Side-chain changes in a minibinder against an FMN reductase-like protein

Our target is an NADPH-dependent FMN reductase-like domain-containing protein from Eubacteriales: MKKVIECDGLIIGTPVYLNNMSGVLKNFFDRTCSWFHRTPVSQKPTLLLANTQGSGIKKTLNSVKEVMIQWGVCLTGSISRNGRNFNKPIKRHELKNFITSVNLNGYEYIPSFKEIYTYNVQRTLATNVFPVDKKYWEENNLIDSVYFKSAKINLIKKFYGNALYKFLCKVIKPIEN

Our starting design is a 64-residue minibinder: MSEDDLKIEGKKLPFIYEDIDGNIRIDPKLEASAPPMTIEEAEKYLQEELLEYFKRAWKRLQKQ

The two are predicted to dock like this:
């Protein structure tokens, strides 16, 4: 785990088993469940790899992406291969976004609305529900923004994130200090 | 400015995958002890390493 926490970027490979990631990789993610609250790998550039005998690549990659969204990584793309093209050389364009993101230390990442949503749910739970999360989020300067500060956020996404956080804070009462 | 072109050198890029024995491996790529690489050299290195990964991953699937 220290190698993952201290990384400059991540490469994660999975075979496709029944339209999903391998059971061993899923177990690995389940053992990092605290990272859904206090992620040490936030904004790390991440490249996903998937290989299959036939089909299921998209559903498998989406399952891994759901974990990556909770971790708050910079999703830089994916590379997939099957039995027809497993020997296909890796093209420069398949690595370009990953290499660029590593070189920028994850700066200029453009998060999706789903990533903004996930961040602000975690932000609200940190401010209002879990004191251990609150300490971590405060110490890392995460509470006062709608997403990680290294990211590039347009005005629509800023408005969405702030409105969501304000609403969630009204529904979930803060814990008195 | 030329230092930005060399930021790939010494980067730690762990590769997380399932090996042939069903264990999660965390393989380092672009170790700090390696000679400095330009961005283009690091890209070529990764192209080669990931191609070999997919070849091994295909062989592993065929054994199952």
């Amino acid at each position: 785990m220290k190698k993952v926490i201290e990384c400059d970027g991540l490469i994660i490979g999975t075979p496709v088993y029944l339209n999903n990631m391998s059971g061993v990789l899923k177990n690995f993610f389940d053992r990092t469940c605290s990272w859904f609250h206090r992620t040490p790998v936030s904004q790390k550039p991440t490249l996903l790899l998937a290989n299959t005998q036939g089909s299921g690549i998209k559903k498998t990659l989406n399952s891994v992406k759901e974990v990556m969204i909770q971790w708050g990584v910079c999703l830089t793309g994916s590379i997939s291969r099957n039995g027809r093209n497993f020997n296909k050389p890796i093209k420069r364009h398949e690595l370009k976004n990953f290499i660029t993101s590593v070189n920028l230390n994850g700066y200029e990442y453009i998060p999706s609305f789903k990533e903004i949503y996930t961040y602000n749910v975690q932000r609200t739970l940190a401010t209002n529900v879990f004191p251990v999360d609150k300490k971590y989020w405060e110490e890392n300067n995460l509470i006062d923004s709608v997403y990680f500060k290294s990211a590039k956020i347009n005005l629509i996404k800023k408005f969405y994130g702030n409105a969501l956080y304000k609403f969630l804070c009204k529904v979930i009462k803060p814990i008195e200090n | 400015m030329s230092e930005d072109d060399l930021k790939i050198e010494g980067k730690k890029l762990p590769f997380i995958y399932e090996d042939i024995d069903g264990n999660i491996r965390i393989d380092p790529k672009l170790e700090a002890s390696a000679p400095p690489m330009t961005i283009e050299e690091a890209e070529k290195y990764l192209q080669e390493e990931l191609l070999e990964y997919f070849k091994r991953a295909w062989k592993r699937l065929q054994k199952q």

At the site, the binder's first strand pairs with the target strand running from Gly9 to Gly13, and its second strand meets target Val24, Leu25 and Phe28. A long binder helix reaches from target Arg92 and Ile99, across Leu49 and Ile90, to Gln53 and Phe86. Every structure and outcome here comes from computation, with no experimental test.

We compare each variant with the reference, meaning the best design so far. Mutations are always in the binder.

We begin with Trp58Phe, in the helix, where tryptophan rests against target Gln53, Asn82, Gly83 and Phe86. The modelled interface is plausibly as stable as before, so the reference stays. Phenylalanine keeps only Gly83 and Phe86, but binder Lys55 now reaches Phe86 too, perhaps compensating.

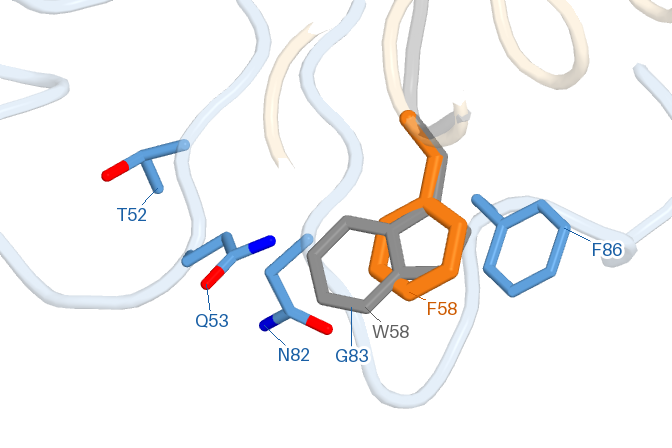
Trp58Phe, with the old side chain gray, the new one orange, and target residues including Gln53, Gly83 and Phe86 blue. Throughout, dashed lines are the polar contacts of just the one model drawn; the text follows the consensus of the predictions, so the two can differ.

Next come Leu46Ile and Tyr53Asn, at helix positions that touch target Ile99 and Leu49, respectively. According to the prediction, this variant binds worse than the reference. It cannot be placed reliably, so we have no new contacts to read. Either reshaping the leucine or removing the aromatic ring could weaken hydrophobic packing.

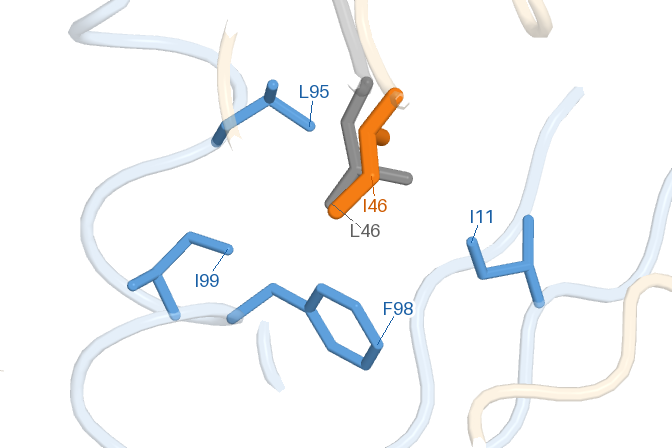
Leu46Ile beside target Ile11, Leu95, Phe98 and Ile99.

Now take Leu50Lys with Leu51Ile. In the middle of the helix, Leu50 lies against target Leu49 and Ile90, and Leu51 against target Asn87. The predicted interaction loses a great deal of strength, and its geometry is uncertain. A charge facing hydrophobic side chains is a likely cost, although we cannot separate the two mutations.

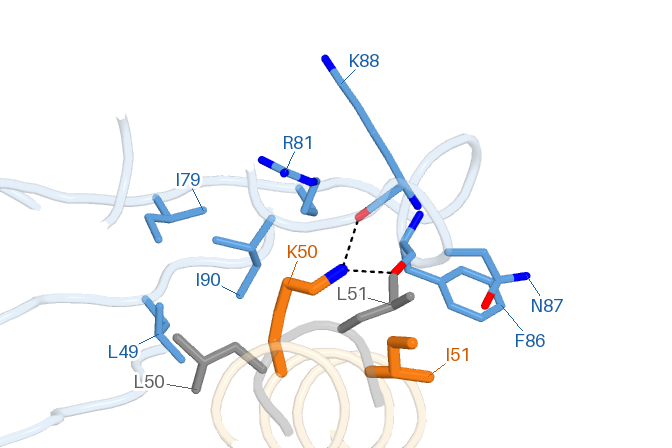
Leu50Lys and Leu51Ile near target Leu49, Asn87 and Ile90.

Gln64Trp changes the binder's tail, where glutamine leans on target Tyr17 and hydrogen-bonds to it. The prediction: essentially no change in binding. Tryptophan makes both kinds of contact too, so its extra bulk apparently adds little, and we keep glutamine.

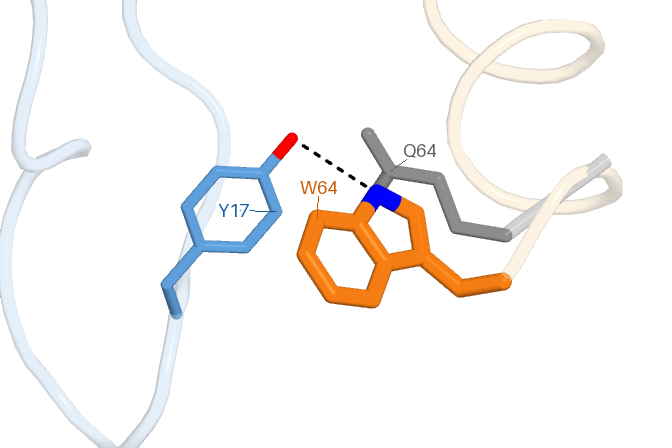
Gln64Trp next to target Tyr17.

Phe54Val alters a helix residue nestled among target Leu49, Asn51, Ile79, Ser80, Arg81 and Ile90. The computed interface is plausibly less stable. Valine retains Leu49 and Arg81 and picks up target Phe86, but loses the rest. It is probably too short to fill the space the ring occupies.

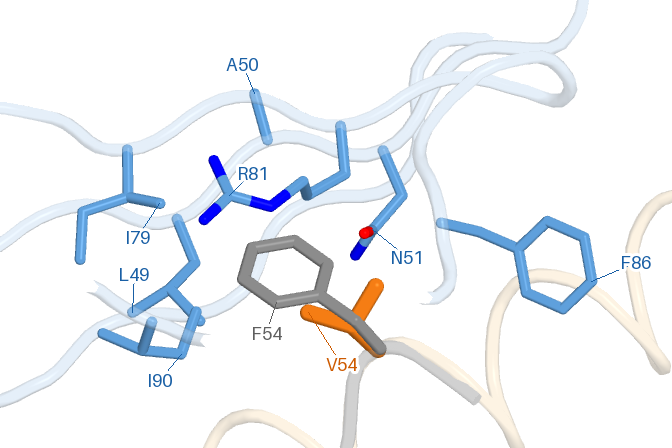
Phe54Val among target Leu49, Ile79, Arg81, Phe86 and Ile90.

Phe15Ile and Ala57Val come together. Phe15, on the first strand, touches target Ile11 and Leu49, while Ala57, on the helix, touches target Asn51. This variant is predicted to bind worse than the reference. Isoleucine reaches only Ile11, and valine stays on Asn51, but binder Phe54, Trp58 and Leu61 lose target Ser80, Asn82 and Asn51, respectively. Valine may crowd the helix, though neither mutation is tested alone.

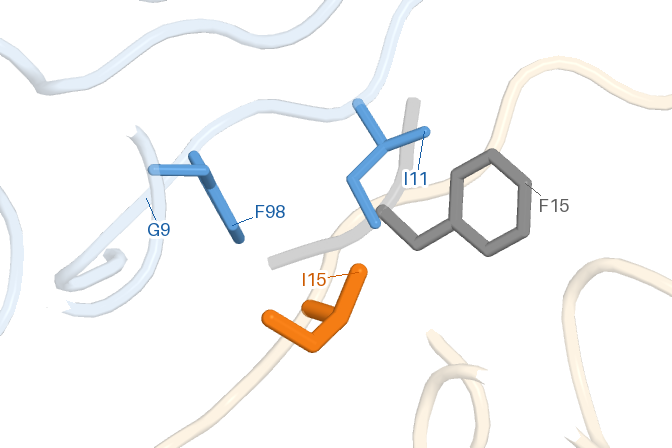
Phe15Ile near target Gly9, Ile11 and Phe98, with the old binder superimposed on the new pose.

Consider Phe54Tyr with Leu61Arg. Phe54 occupies the pocket we just saw, and Leu61, further along the helix, meets target Asn51, Thr52 and Gln53. The modelled interaction loses strength. Tyrosine hydrogen-bonds to the target backbone at Ala50 and Ile79 but leaves Leu49. Arginine bonds to the target backbone at Val16 and Asn51 but leaves Thr52. Polar groups must shed water to form such bonds, and here that cost may go unrepaid.

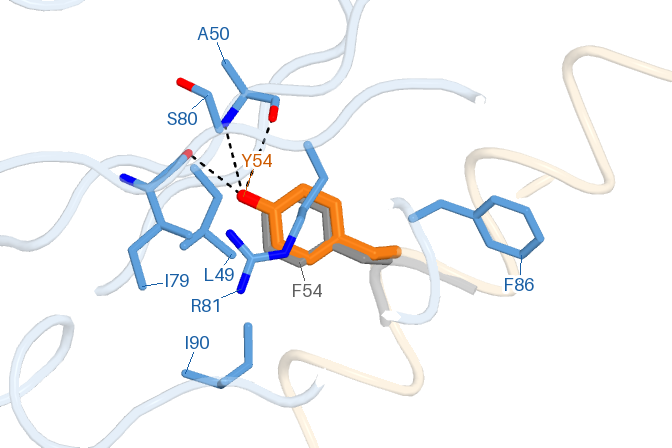
Phe54Tyr among target Leu49, Ala50, Ile79, Arg81 and Ile90.

Ile24Leu takes us to the second strand, where isoleucine faces target Val24, Leu25 and Phe28. The prediction: a better binder, which becomes our reference. Leucine touches the same residues, and binder Glu18 gains a hydrogen bond to target Tyr17. Moving the side chain's branch point may improve the fit, but the local contacts do not explain the gain.

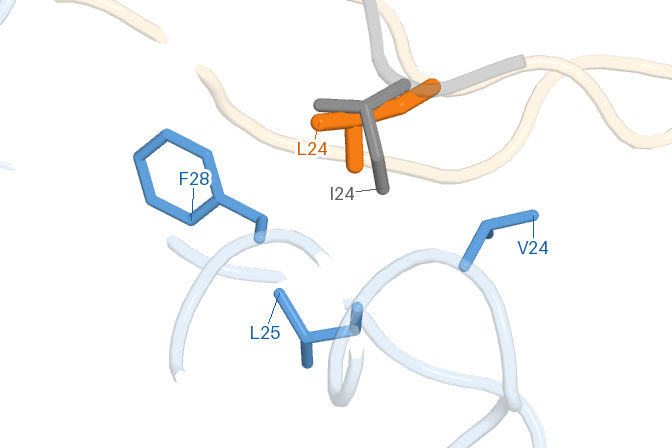
Ile24Leu facing target Val24, Leu25 and Phe28.

On this background we revisit Trp58Phe, with tryptophan now touching target Gln53, Gly83 and Phe86. The predicted interface is plausibly less stable. Phenylalanine again gives up Gln53, and binder Glu18 slips off target Pro15. Since the same mutation is neutral in the starting design, its cost seems to depend on context, for reasons the contacts leave unclear.

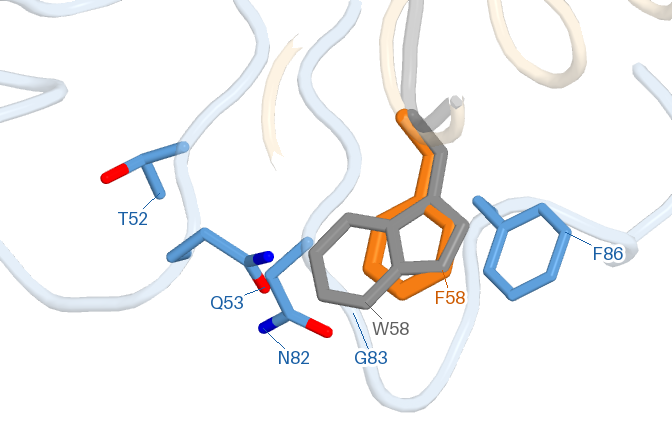
Trp58Phe beside target Gln53, Asn82, Gly83 and Phe86.

Tyr53Met replaces a ring on the helix that rests on target Leu49. According to the prediction, this variant binds far worse. Methionine keeps Leu49 and adds target Gly13, Thr14, Ala50 and Asn51, but the binder shifts. Its Glu18 loses contacts with target Pro15 and Tyr17, and its Glu43 loses packing against target Arg92. Tyrosine may help seat the helix, which would also fit the variant containing Tyr53Asn.

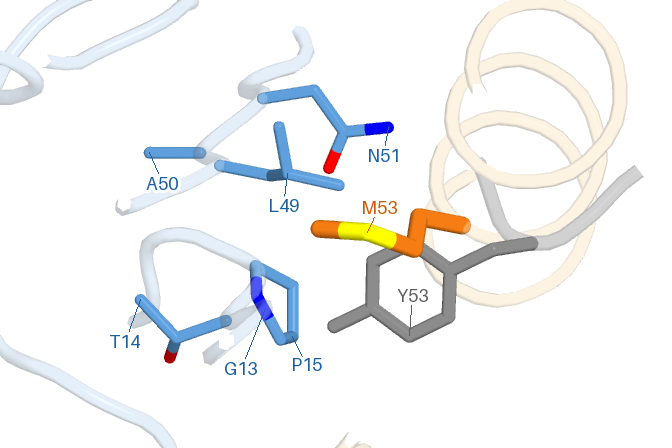
Tyr53Met near target Gly13, Thr14, Leu49 and Asn51, with the old binder superimposed on the new pose.

Glu43Arg sits early in the helix, where glutamate touches target Ile99 and forms a salt bridge with target Arg92. The computed interaction weakens sharply, and no dependable arrangement of the complex emerges. The likely reason is that attraction between opposite charges becomes repulsion between two arginines.

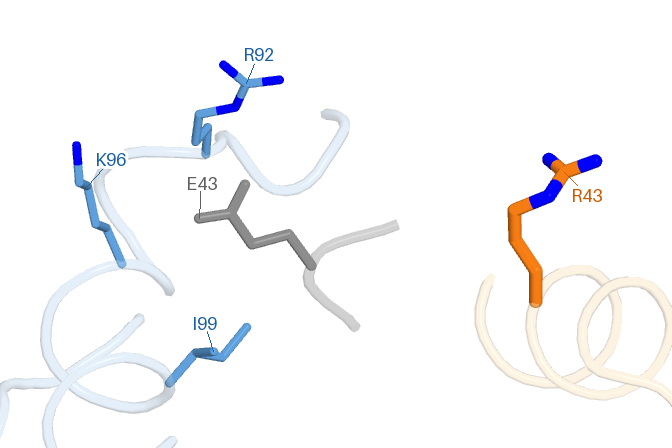
Glu43Arg near target Arg92, Lys96 and Ile99, with the variant superimposed on the earlier design's pose.

Back on the first strand, we have Glu18Val. Glutamate lies against target Pro15, Tyr17 and Val24 and hydrogen-bonds to Tyr17 and Ser22. The prediction: a far worse binder. Valine touches only Ser22, and binder Leu13 loses target Phe98. This position probably needs reach and hydrogen bonding that valine cannot supply.

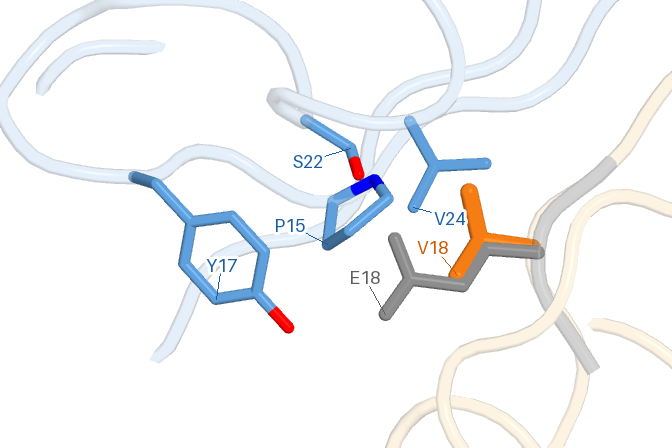
Glu18Val among target Pro15, Tyr17, Ser22 and Val24.

Pro14Thr is on the same strand, where proline touches target Cys7 and pairs through its backbone with target Ile11. The modelled interface is plausibly more stable, and this variant becomes the reference. Threonine keeps those contacts and adds a backbone hydrogen bond with target Gly9. Its side chain also bonds to the backbone of target Lys3 and nestles against Lys3 and Leu10. Proline lacks a backbone NH, so supplying one likely completes the strand pairing.

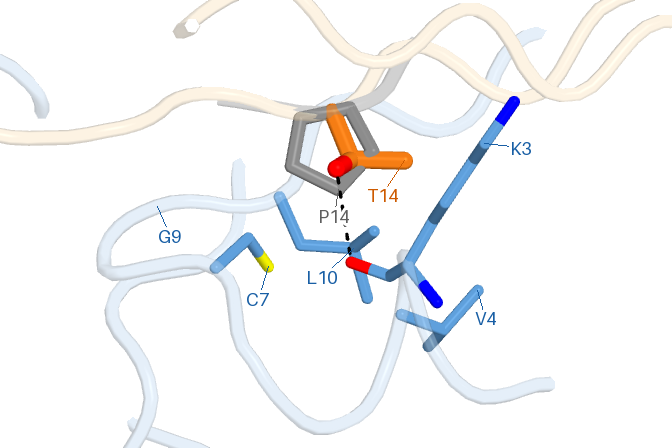
Pro14Thr beside target Lys3, Cys7, Gly9 and Leu10.

Now we pair Gln47Ile with Trp58Met. On the helix, Gln47 touches target Ile90 and bonds to its backbone, while Trp58 covers target Gln53, Gly83 and Phe86. The variant is predicted to bind much like the reference, which we keep. Isoleucine touches Ile90 without the bond, and methionine trades Gly83 for target Asn51, Thr52 and Asn82. Gains and losses may cancel.

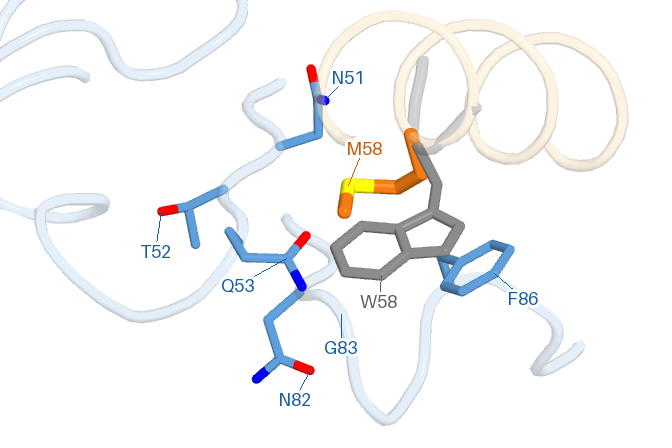
Trp58Met among target Asn51, Thr52, Gln53, Asn82 and Phe86.

Gln64Phe returns us to the tail and its hydrogen bond with target Tyr17. The computed interaction keeps about the same strength, so the reference stands. Phenylalanine touches Tyr17 without that bond, while binder Glu18 regains a bond to Tyr17 that the reference lacks. As with tryptophan, the tail seems tolerant.

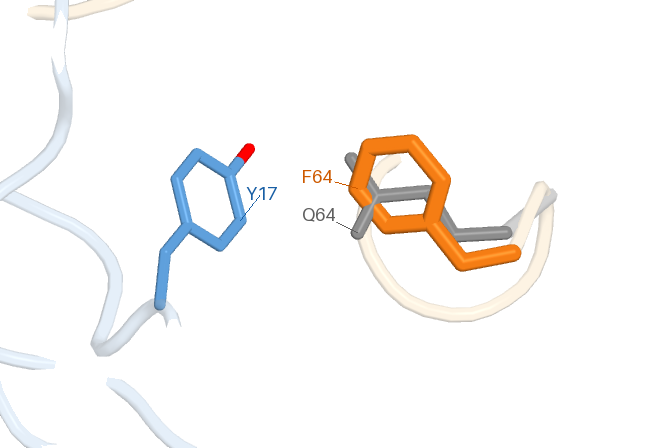
Gln64Phe next to target Tyr17.

Lys12Ser and Phe15Ile both change the first strand. Lys12 bonds through its backbone to target Asp8 and Gly9, and Phe15 touches target Ile11 and Leu49. The prediction: a better binder, so both mutations join the reference. Serine preserves the pairing and adds hydrogen bonds to Asp8's side chain and backbone, while isoleucine keeps only Ile11. Binder Ile8 reaches target Asn103, and binder Glu18 switches its bond from target Ser22 to Tyr17. Serine's bonds may help, but the credit belongs to the pair.

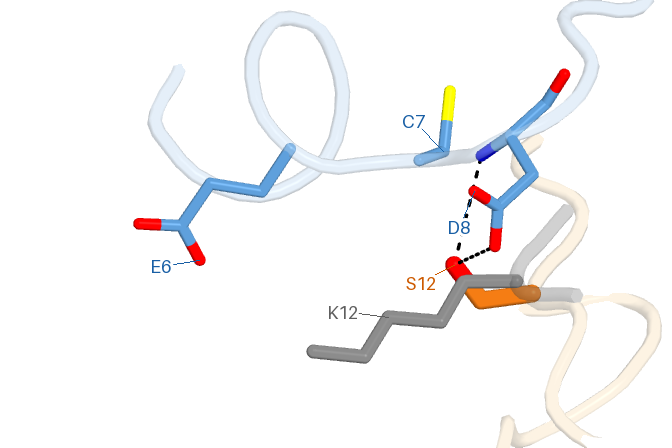
Lys12Ser beside target Glu6, Cys7 and Asp8.

Ala42Leu and Leu61Ser lie toward opposite ends of the helix. Ala42 only grazes target Ile99, while Leu61 rests on target Asn51, Thr52 and Gln53. The modelled interface is plausibly far less stable. The new leucine reaches target Leu95, Phe98 and Ile99, but serine finds no lasting contact. The binder shifts, and its Glu43 loses packing against target Arg92. Added bulk at one end, lost packing at the other, or both may unseat the helix.

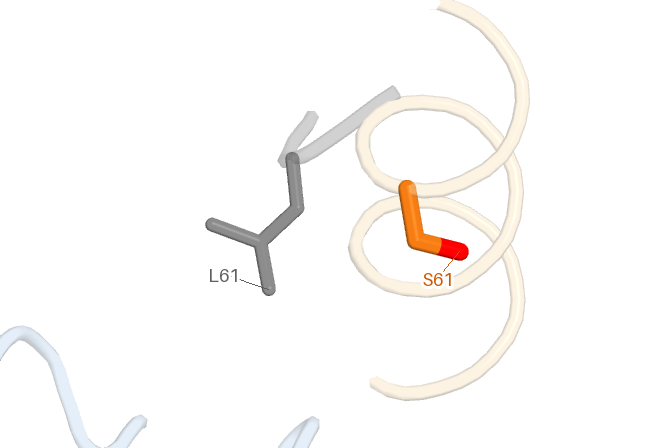
Leu61Ser, with the old binder superimposed on the new pose and no target residue close enough to draw.

The best design in the series therefore carries Lys12Ser, Pro14Thr, Phe15Ile and Ile24Leu. Its interface is modelled with confidence, and it is predicted to bind far better than the start.

Here is its sequence: MSEDDLKIEGKSLTIIYEDIDGNLRIDPKLEASAPPMTIEEAEKYLQEELLEYFKRAWKRLQKQ

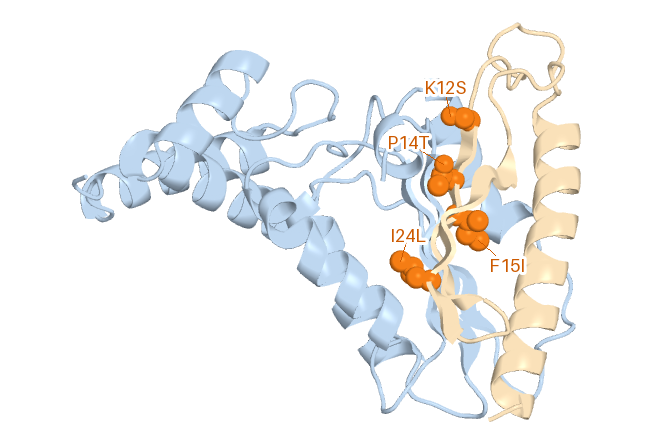
The whole final complex, with the target pale blue, the binder pale orange, and side chains that differ from the start as orange spheres.

So what does this target want? Along the binder's first strand, the predictions favor backbone pairing with target Asp8 through Gly13, with threonine over proline at 14, and serine at 12 together with isoleucine at 15. They favor the long, polar glutamate over valine at 18. On the second strand, they prefer leucine at 24 against target Val24, Leu25 and Phe28.

Along the binder's helix, they favor an acid at 43 opposite target Arg92, tyrosine at 53, and phenylalanine filling the pocket at 54. Leucines at 46, 50, 51 and 61 and alanines at 42 and 57 look worth keeping, though that evidence comes from paired mutations. Nothing tried improves on tryptophan at 58, and position 64 accepts glutamine or an aromatic ring. The predictions argue against a positive charge at 43, probably also at 50, and against shrinking 54 or gaining local contacts at the price of shifting the whole binder.